# Mutations in a minibinder against a bacterial DUF503 domain-containing protein

Target, a bacterial DUF503 domain-containing protein: MYVCKCWFDIHLLEEPNSLKRKRQIIKSLKDRIWNKFRVSVAEVGENDLWQKAEIGIAFVSSTGIIAEQIFSKILNLIDSEEEVEIVDMFYDIEKIKS

Starting binder: MRYIEARGSLRRPDGRIVTYTARIDLGDDVVEAIFSARDADGSGTMSLRSFSTESQALAFLKRQFKRVFGIDDDDEIIEILARRYDEQ

Structure prediction before any mutation:
Amino acid sequence: MYVCKCWFDIHLLEEPNSLKRKRQIIKSLKDRIWNKFRVSVAEVGENDLWQKAEIGIAFVSSTGIIAEQIFSKILNLIDSEEEVEIVDMFYDIEKIKS
Amino acid sequence: MRYIEARGSLRRPDGRIVTYTARIDLGDDVVEAIFSARDADGSGTMSLRSFSTESQALAFLKRQFKRVFGIDDDDEIIEILARRYDEQ
Repeated sequence: MYVCKCWFDIHLLEEPNSLKRKRQIIKSLKDRIWNKFRVSVAEVGENDLWQKAEIGIAFVSSTGIIAEQIFSKILNLIDSEEEVEIVDMFYDIEKIKS
Repeated sequence: MRYIEARGSLRRPDGRIVTYTARIDLGDDVVEAIFSARDADGSGTMSLRSFSTESQALAFLKRQFKRVFGIDDDDEIIEILARRYDEQ
């Protein structure tokens, strides 16, 4: 069994008019990720900056190749969002059971 | 855009051979560091981080080599990266 954990630090390209607009964009991304991939997704870290958000994701896979493919599709989904830019990202794929 | 890239394979302390890529992309306003490593079993990691300076990006890559390969000697890590820097 392989466990993938990943994290994205994103910036909103336009300064949002309010924290409400930021929350709408981030909620939309989280909902789209969950609906398409059925993975655990949450906003993490401190969100006291209007233009920054951190998204954490975790899932299990039967192979490391499948986990990497799922990560790549999630990355493409986030990257396709015109209002955001990925600034930093990380993933880790670990075999848990031999 | 200019970049520095080092690729290779190293043995971890547990005996496994791990293939790595370490790369610094030198932009006008930002320096991006990319580190990835993968073993034959499909376990691995990838990190992309943005920095203000090349020195910060290099320090990040040193930490990845220490974390993944257990290399304690900073000069050994610098030598690995410096050879690839001159060749790019």

All structures and binding outcomes were predicted from modeled target–binder complexes rather than measured.

## The binder's fourth strand and the adjoining loop

The first mutant carried Gly44→Ser/Thr45→Ala/Arg49→Lys/Ser50→Lys, all in the binder's fourth strand. Gly44 had paired with the backbone of target Ile93, Thr45 had hydrogen-bonded to that of target Tyr91, Arg49 had rested against target Asp88, and Ser50 had hydrogen-bonded to target Val87 and Asp88. Our model estimated that the mutations boosted binding, and this mutant became the current lead.

Lys49 and Lys50 formed salt bridges with target Asp88 and Glu85, respectively, and Lys50 also hydrogen-bonded to the target backbone at Ile86 and Val87. Ser44 added a hydrogen bond to target Glu68, and binder Asp41 settled against target Lys95, while binder positions 38 and 45 lost their bonds to target Tyr91. Better pairing with the target's acidic side chains probably helped, although no single mutation could be credited.

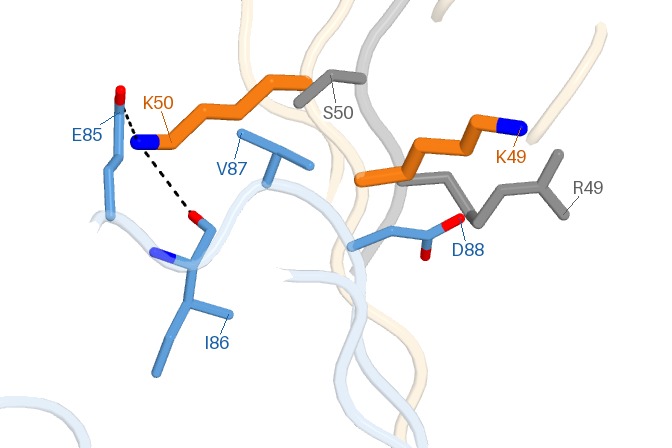
Ser50→Lys and Arg49→Lys beside target Glu85, Ile86, Val87 and Asp88, with old side chains in gray, new ones in orange and target residues in blue. Each close-up shows one of several predicted models, with close polar atoms joined by dashes; the text counts only contacts that most of the models share.

Ala45→Val/Met46→Arg/Lys49→Arg/Lys50→Ser replaced the lightly engaged Ala45, both salt-bridging lysines, and Met46, which had nestled against target Phe71, Met89 and Tyr91. With these mutations introduced, binding was predicted to weaken greatly. The binder could not be placed reliably, so its contacts were unknown. Putting a charge against that hydrophobic patch was one possible cause.

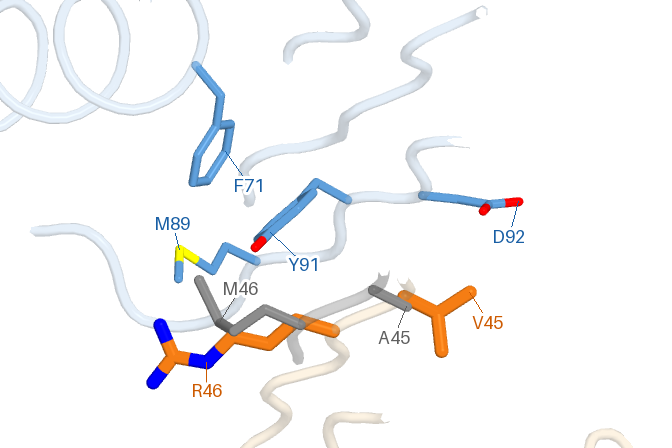
Met46→Arg and Ala45→Val with target Phe71, Met89, Tyr91 and Asp92.

Ser43→Tyr changed a residue that had hydrogen-bonded to the backbone of target Lys95. In simulations of the complex, this mutant was predicted to bind far less favorably than the current lead. No dependable binding arrangement emerged. The aromatic ring may have been too large for a site where serine's short hydroxyl side chain reached the target backbone.

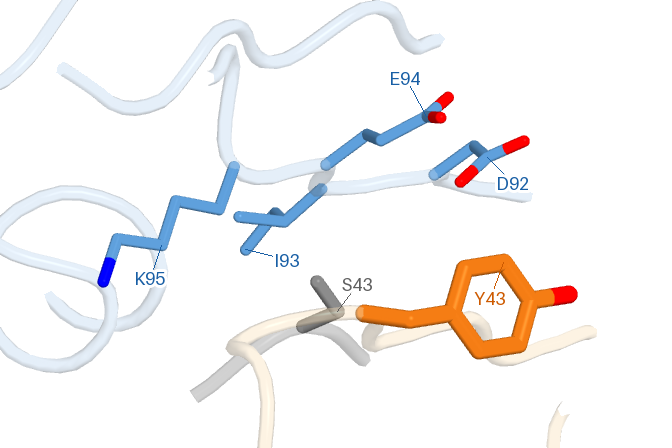
Ser43→Tyr with target Asp92, Ile93, Glu94 and Lys95.

In Gly42→Val/Ser44→Val, the glycine had only grazed target Tyr2, Gly64 and Ile93, while the serine had bonded to target Glu68 and Ile93. The computed assessment was that the pair seemed to hurt binding. Val42 pressed against target Gly64 and Ile65, and Val44 kept only its backbone pairing. The binder shifted, gaining contacts that included a salt bridge from its Arg12 to target Asp92, but its Asp41 and Ser43 lost their hold on target Tyr2 and Lys95. The branched side chains may have displaced this end of the strand.

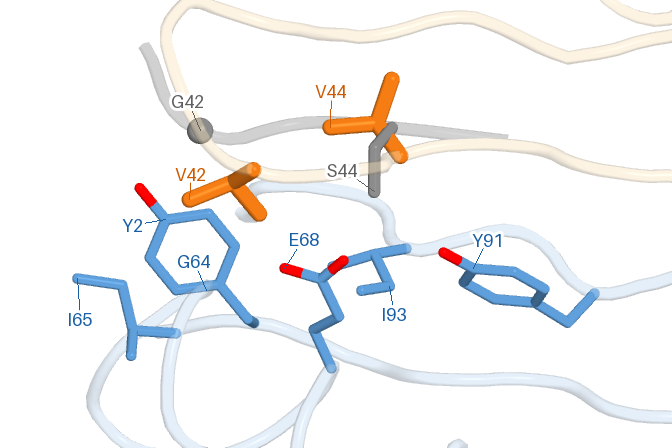
Ser44→Val and Gly42→Val with target Tyr2, Gly64, Ile65, Glu68, Tyr91 and Ile93.

Asp41→Glu/Lys50→Leu altered a loop residue that had touched target Tyr2 and Lys95, and the lysine that had engaged target Glu85, Ile86 and Val87. In the current lead, the pair seemed inconsequential for predicted binding, and it was not carried forward. Glu41 kept the backbone bond to target Tyr2, and Leu50 still paired with and leaned on target Val87, but the other contacts disappeared. The salt bridge to target Glu85 therefore appeared dispensable.

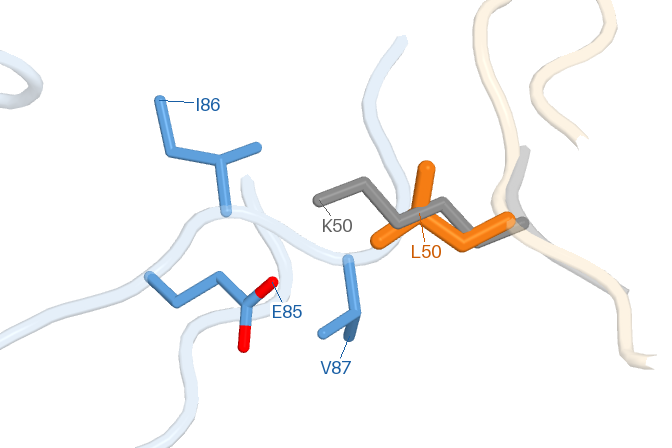
Lys50→Leu with target Glu85, Ile86 and Val87.

## The site beside target Met89

Leu48→Lys/Lys49→Arg replaced a leucine that had met target Met89 through both packing and backbone pairing, and the lysine bridged to target Asp88. Introducing the pair left predicted affinity about unchanged, and the current lead was retained. Both new residues reproduced the old contacts. Lysine's hydrocarbon stem plausibly stood in for leucine, while arginine preserved the positive charge.

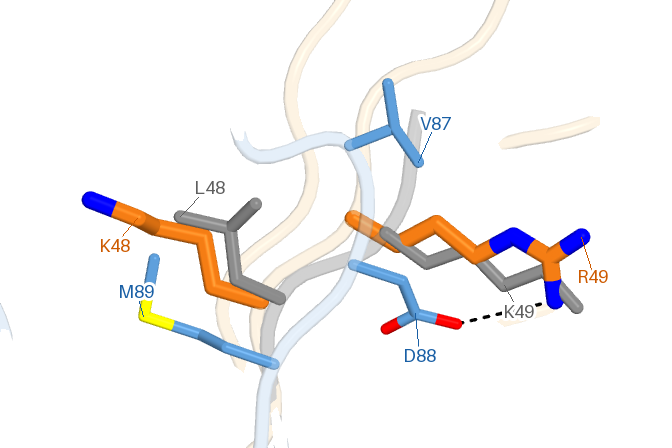
Leu48→Lys and Lys49→Arg with target Val87, Asp88 and Met89.

Leu48→Met exchanged the same leucine, beside target Met89, for an unbranched hydrophobic residue. Our model estimated that this strengthened binding, and the mutant became the current lead. Met48 made the same contacts as leucine, so these did not explain the gain, though its flexible chain may have fitted the surface better.

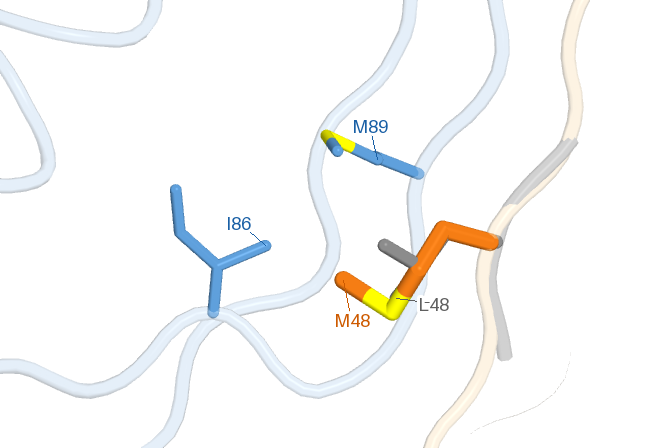
Leu48→Met with target Ile86 and Met89.

Met48→Ile then placed a β-branched residue where methionine had lain against target Met89. With this mutation in the binder, binding was expected to weaken sharply. Ile48 kept the local contacts and binder Lys50 gained a backbone bond to target Asp88, but binder Met46 parted from target Met89 and binder Lys49 lost its salt bridge. Branching close to the backbone may have disturbed the neighboring side chains.

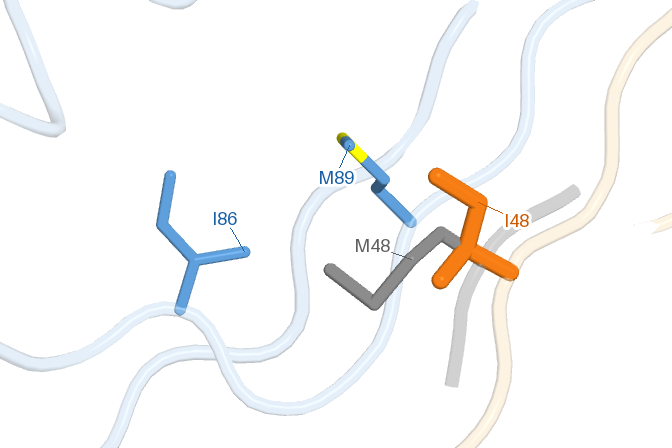
Met48→Ile with target Ile86 and Met89.

## The surface around target Glu68, Phe71 and Tyr91

Gly42→Tyr/Met46→Arg changed the glycine near target Gly64 and the methionine that had covered target Phe71, Met89 and Tyr91. In simulations, the mutant was predicted to bind less favorably than the current lead. Tyr42 lay against target Gly64, Ile65 and Glu68, and binder Met48 reached target Ile86, but Arg46 retained only target Tyr91. The added packing apparently did not offset the loss of hydrophobic contact at position 46, although the two mutations were not separated.

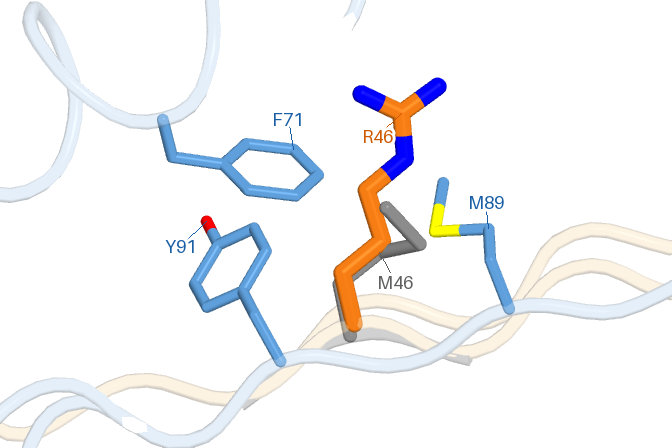
Met46→Arg with target Phe71, Met89 and Tyr91.

Ser43→Ala/Met46→Lys replaced the same methionine and the serine bonded to target Lys95. The prediction for this pair was that it seemed to hurt binding severely. Ala43 could not make the side-chain hydrogen bond, binder Asp41 also left target Lys95, and Lys46 touched target Met89 and Tyr91 without reaching Phe71. Either the missing hydroxyl or the charge on a nonpolar surface could have been responsible.

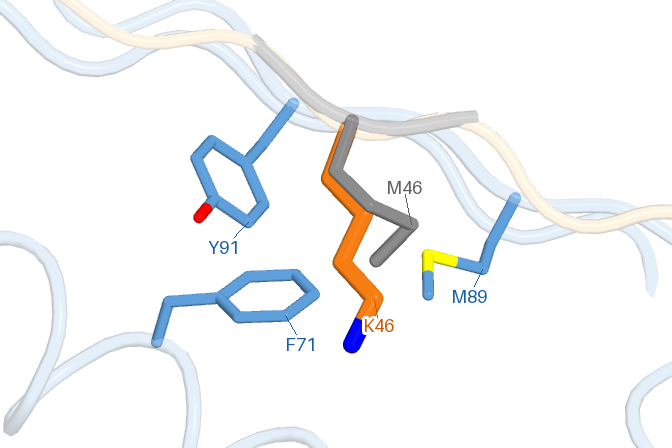
Met46→Lys with target Phe71, Met89 and Tyr91.

Ser44→His enlarged the residue that had hydrogen-bonded to target Glu68 and paired with target Ile93. Placed in the current lead, it seemed highly unfavorable to modeled binding. His44 kept both bonds, added one to target Tyr91 and packed against target Glu68 and Tyr91. These richer contacts did not account for the loss, though fitting a ring here may have introduced strain.

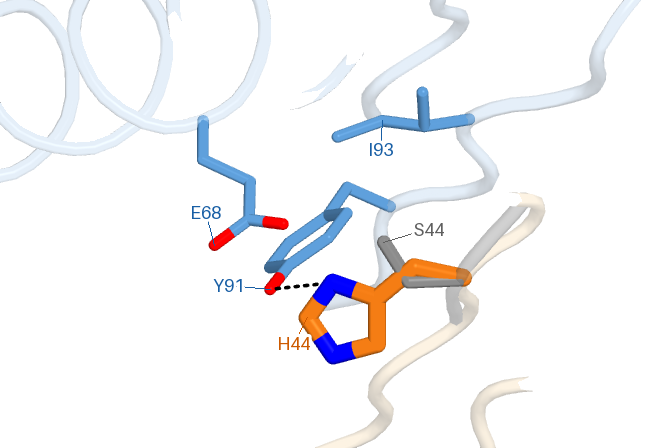
Ser44→His with target Glu68, Tyr91 and Ile93.

Met46→Glu put an acidic residue in place of the methionine on target Phe71, Met89 and Tyr91. Introducing it greatly decreased predicted affinity. Glu46 maintained the backbone pairing and most of the packing but lost target Phe71. Stripping water from a carboxylate against this largely nonpolar patch was probably costly.

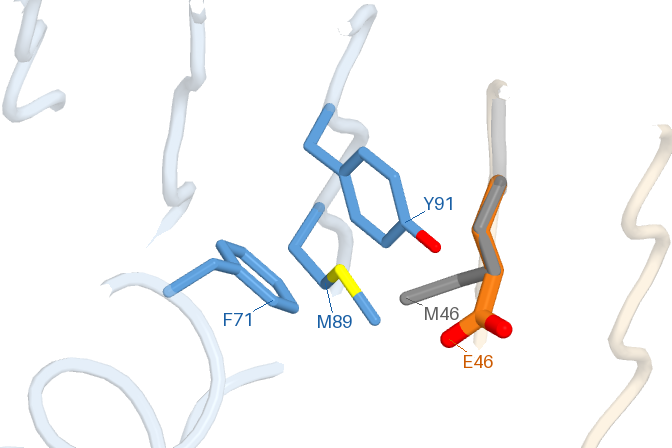
Met46→Glu with target Phe71, Met89 and Tyr91.

Met46→Ala shortened the side chain on that patch to a methyl group. Our model estimated that this diminished binding. Ala46 stayed on target Tyr91 but lost target Phe71 and Met89, while binder Met48 gained contact with target Ile86. That gain seemingly did not make up for the packing removed.

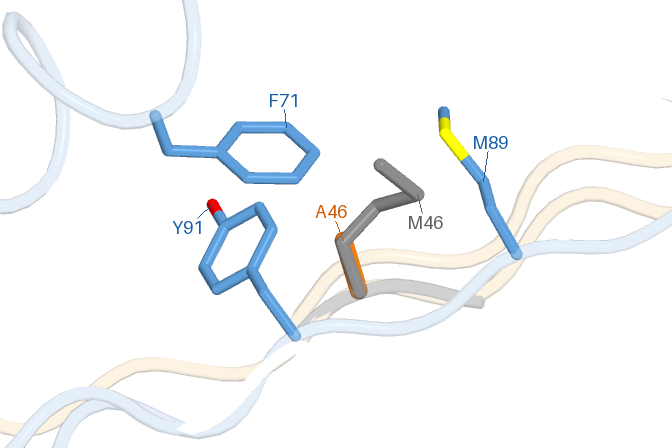
Met46→Ala with target Phe71, Met89 and Tyr91.

Ile34→Thr/Met46→Gly removed the same side chain entirely and changed a third-strand isoleucine that had made no lasting target contact. With both mutations introduced, binding was predicted to improve, and this mutant became the current lead.

Gly46 kept only the backbone pairing with target Tyr91, and Thr34 made no steady contact. Binder Ser47 now rested on target Phe90, and the side chain of binder Met48 moved from target Met89 to Ile86. Glycine may have let the strand settle in a way that alanine did not, or Thr34 may have adjusted the binder's own fold. Neither mutation was tested alone.

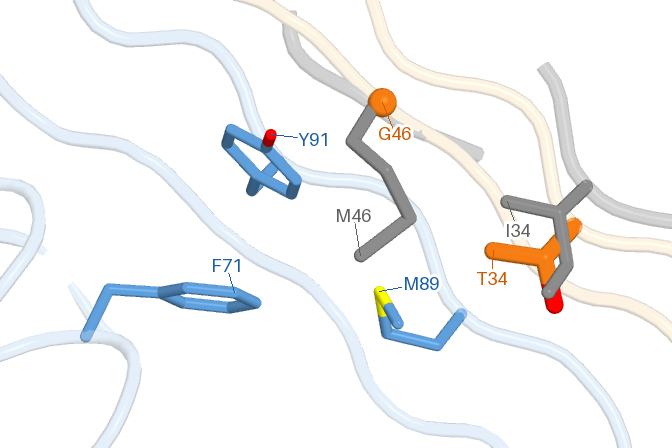
Met46→Gly and Ile34→Thr with target Phe71, Met89 and Tyr91.

Gly46→Glu added a side chain where glycine had only paired with the backbone of target Tyr91. In simulations, this mutant was predicted to bind far less favorably than the current lead. Glu46 lay against target Met89 and Tyr91, binder Ser47 left target Phe90, and binder Met48 returned from target Ile86 to Met89. As with the earlier glutamate, the patch appeared to tolerate a negative charge poorly.

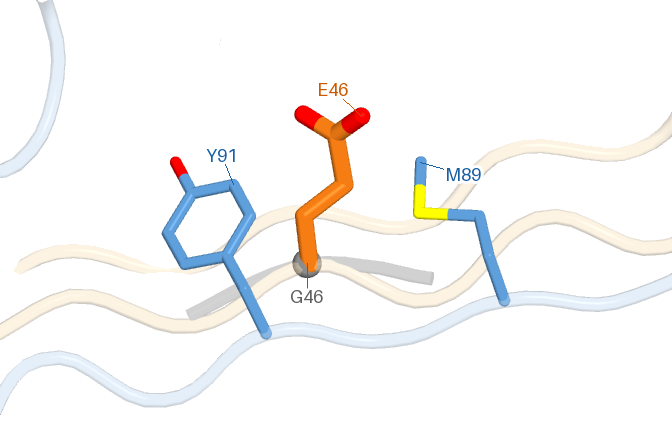
Gly46→Glu with target Met89 and Tyr91.

## The supporting scaffold and the paired strands

Ile78→Arg changed a residue in the binder's second helix that had no persistent contact with the target. Introducing it left computed affinity essentially unchanged, and it was not kept. Arg78 also stayed clear of the target, which probably explained why so large a chemical change mattered so little.

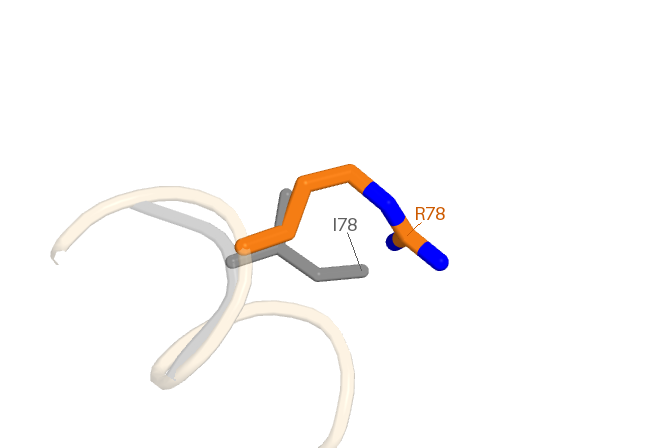
Ile78→Arg, with no target residue near enough to be drawn.

Ser44→Arg/Gly46→Asp/Met48→Arg/Lys49→His changed residues whose target partners had included Glu68, Tyr91, Ile86 and Asp88, respectively. Together in the current lead, the mutations seemed very unfavorable to predicted binding. The modeled complex was too uncertain to assign contacts. Bulk at position 44 and an acid at 46 resembled earlier unfavorable changes, but the cause could not be isolated.

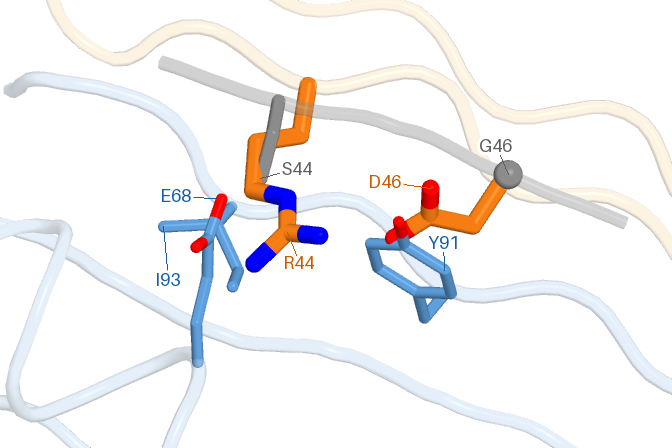
Ser44→Arg and Gly46→Asp, with the mutant overlaid on the earlier design's pose, beside target Glu68, Tyr91 and Ile93.

Met48→Glu replaced the methionine that had rested on target Ile86 and paired with target Met89. Introducing it substantially decreased predicted affinity. Glu48 kept the pairing but lay against target Met89 instead of Ile86, and binder Ser47 gained a hydrogen bond to the backbone of target Met89. Because lysine had been tolerated here in an earlier background, the likely difficulty was specifically a negative charge on a hydrophobic site near target Glu85 and Asp88.

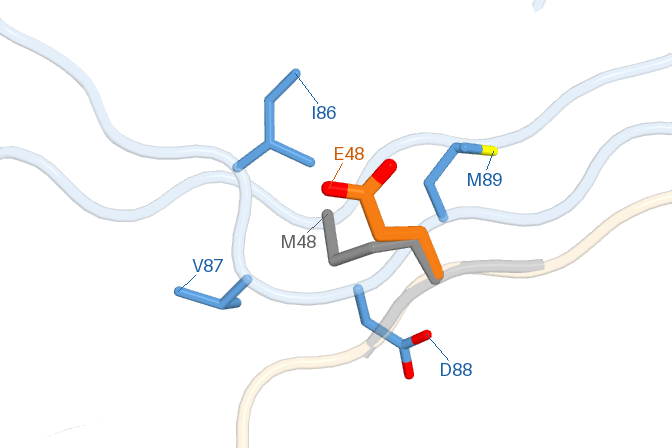
Met48→Glu with target Ile86, Val87, Asp88 and Met89.

Thr19→Ala/Phe35→Leu/Ser47→Gly/Phe60→Asn spanned the binder's second, third and fourth strands and first helix. Only Ser47 had made steady contact, with target Phe90. Our model estimated that the combination diminished binding. Gly47 merely brushed target Met89, Phe90 and Tyr91, although binder Ala45 gained a backbone bond to target Tyr91. Lost packing on target Phe90, or a fold loosened by removing the binder's phenylalanines, could have contributed.

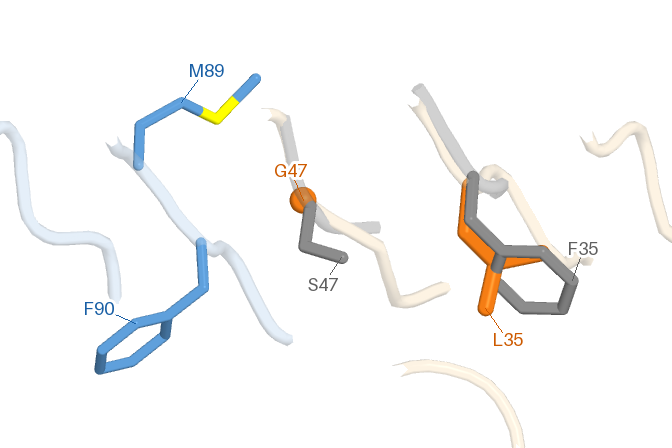
Ser47→Gly and Phe35→Leu with target Met89 and Phe90.

## The interface as a whole

The best design carried Ile34→Thr/Gly44→Ser/Thr45→Ala/Met46→Gly/Leu48→Met/Arg49→Lys/Ser50→Lys. It was predicted to bind far better than the starting binder, and its interface was modeled with confidence.

Final binder: MRYIEARGSLRRPDGRIVTYTARIDLGDDVVEATFSARDADGSSAGSMKKFSTESQALAFLKRQFKRVFGIDDDDEIIEILARRYDEQ

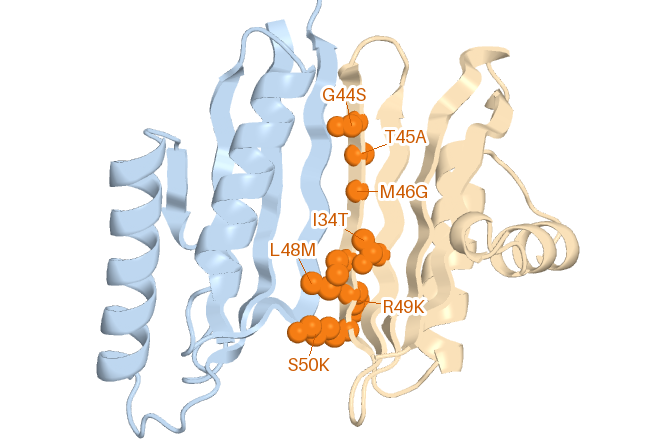
The whole final complex, with the target in pale blue, the binder in pale orange and side chains that differ from the start as orange spheres.

The predictions favored a binder strand paired along a target strand, with backbone hydrogen bonds from binder positions 44, 46, 48 and 50 to target Ile93, Tyr91, Met89 and Val87. At one end they favored small residues: glycine at 42, serine at 43 for the backbone of target Lys95, and serine at 44 for target Glu68. Binder Arg38 also bridged to target Glu68, and binder Asp41 held target Tyr2 and Lys95. At the other end they favored flexible, hydrophobic methionine at 48 and a positive residue at 49 for target Asp88, while position 50 appeared to accept lysine or leucine.

At position 46, methionine was preferred to alanine or glutamate, but glycine together with Thr34 did better still, in an arrangement that put binder Ser47 on target Phe90 and Met48 on target Ile86. The predictions argued against bulky residues at 42 to 44, charged residues at 46, and isoleucine or glutamate at 48, although the evidence on position 42 and on positive charge at 46 came only from combined mutations.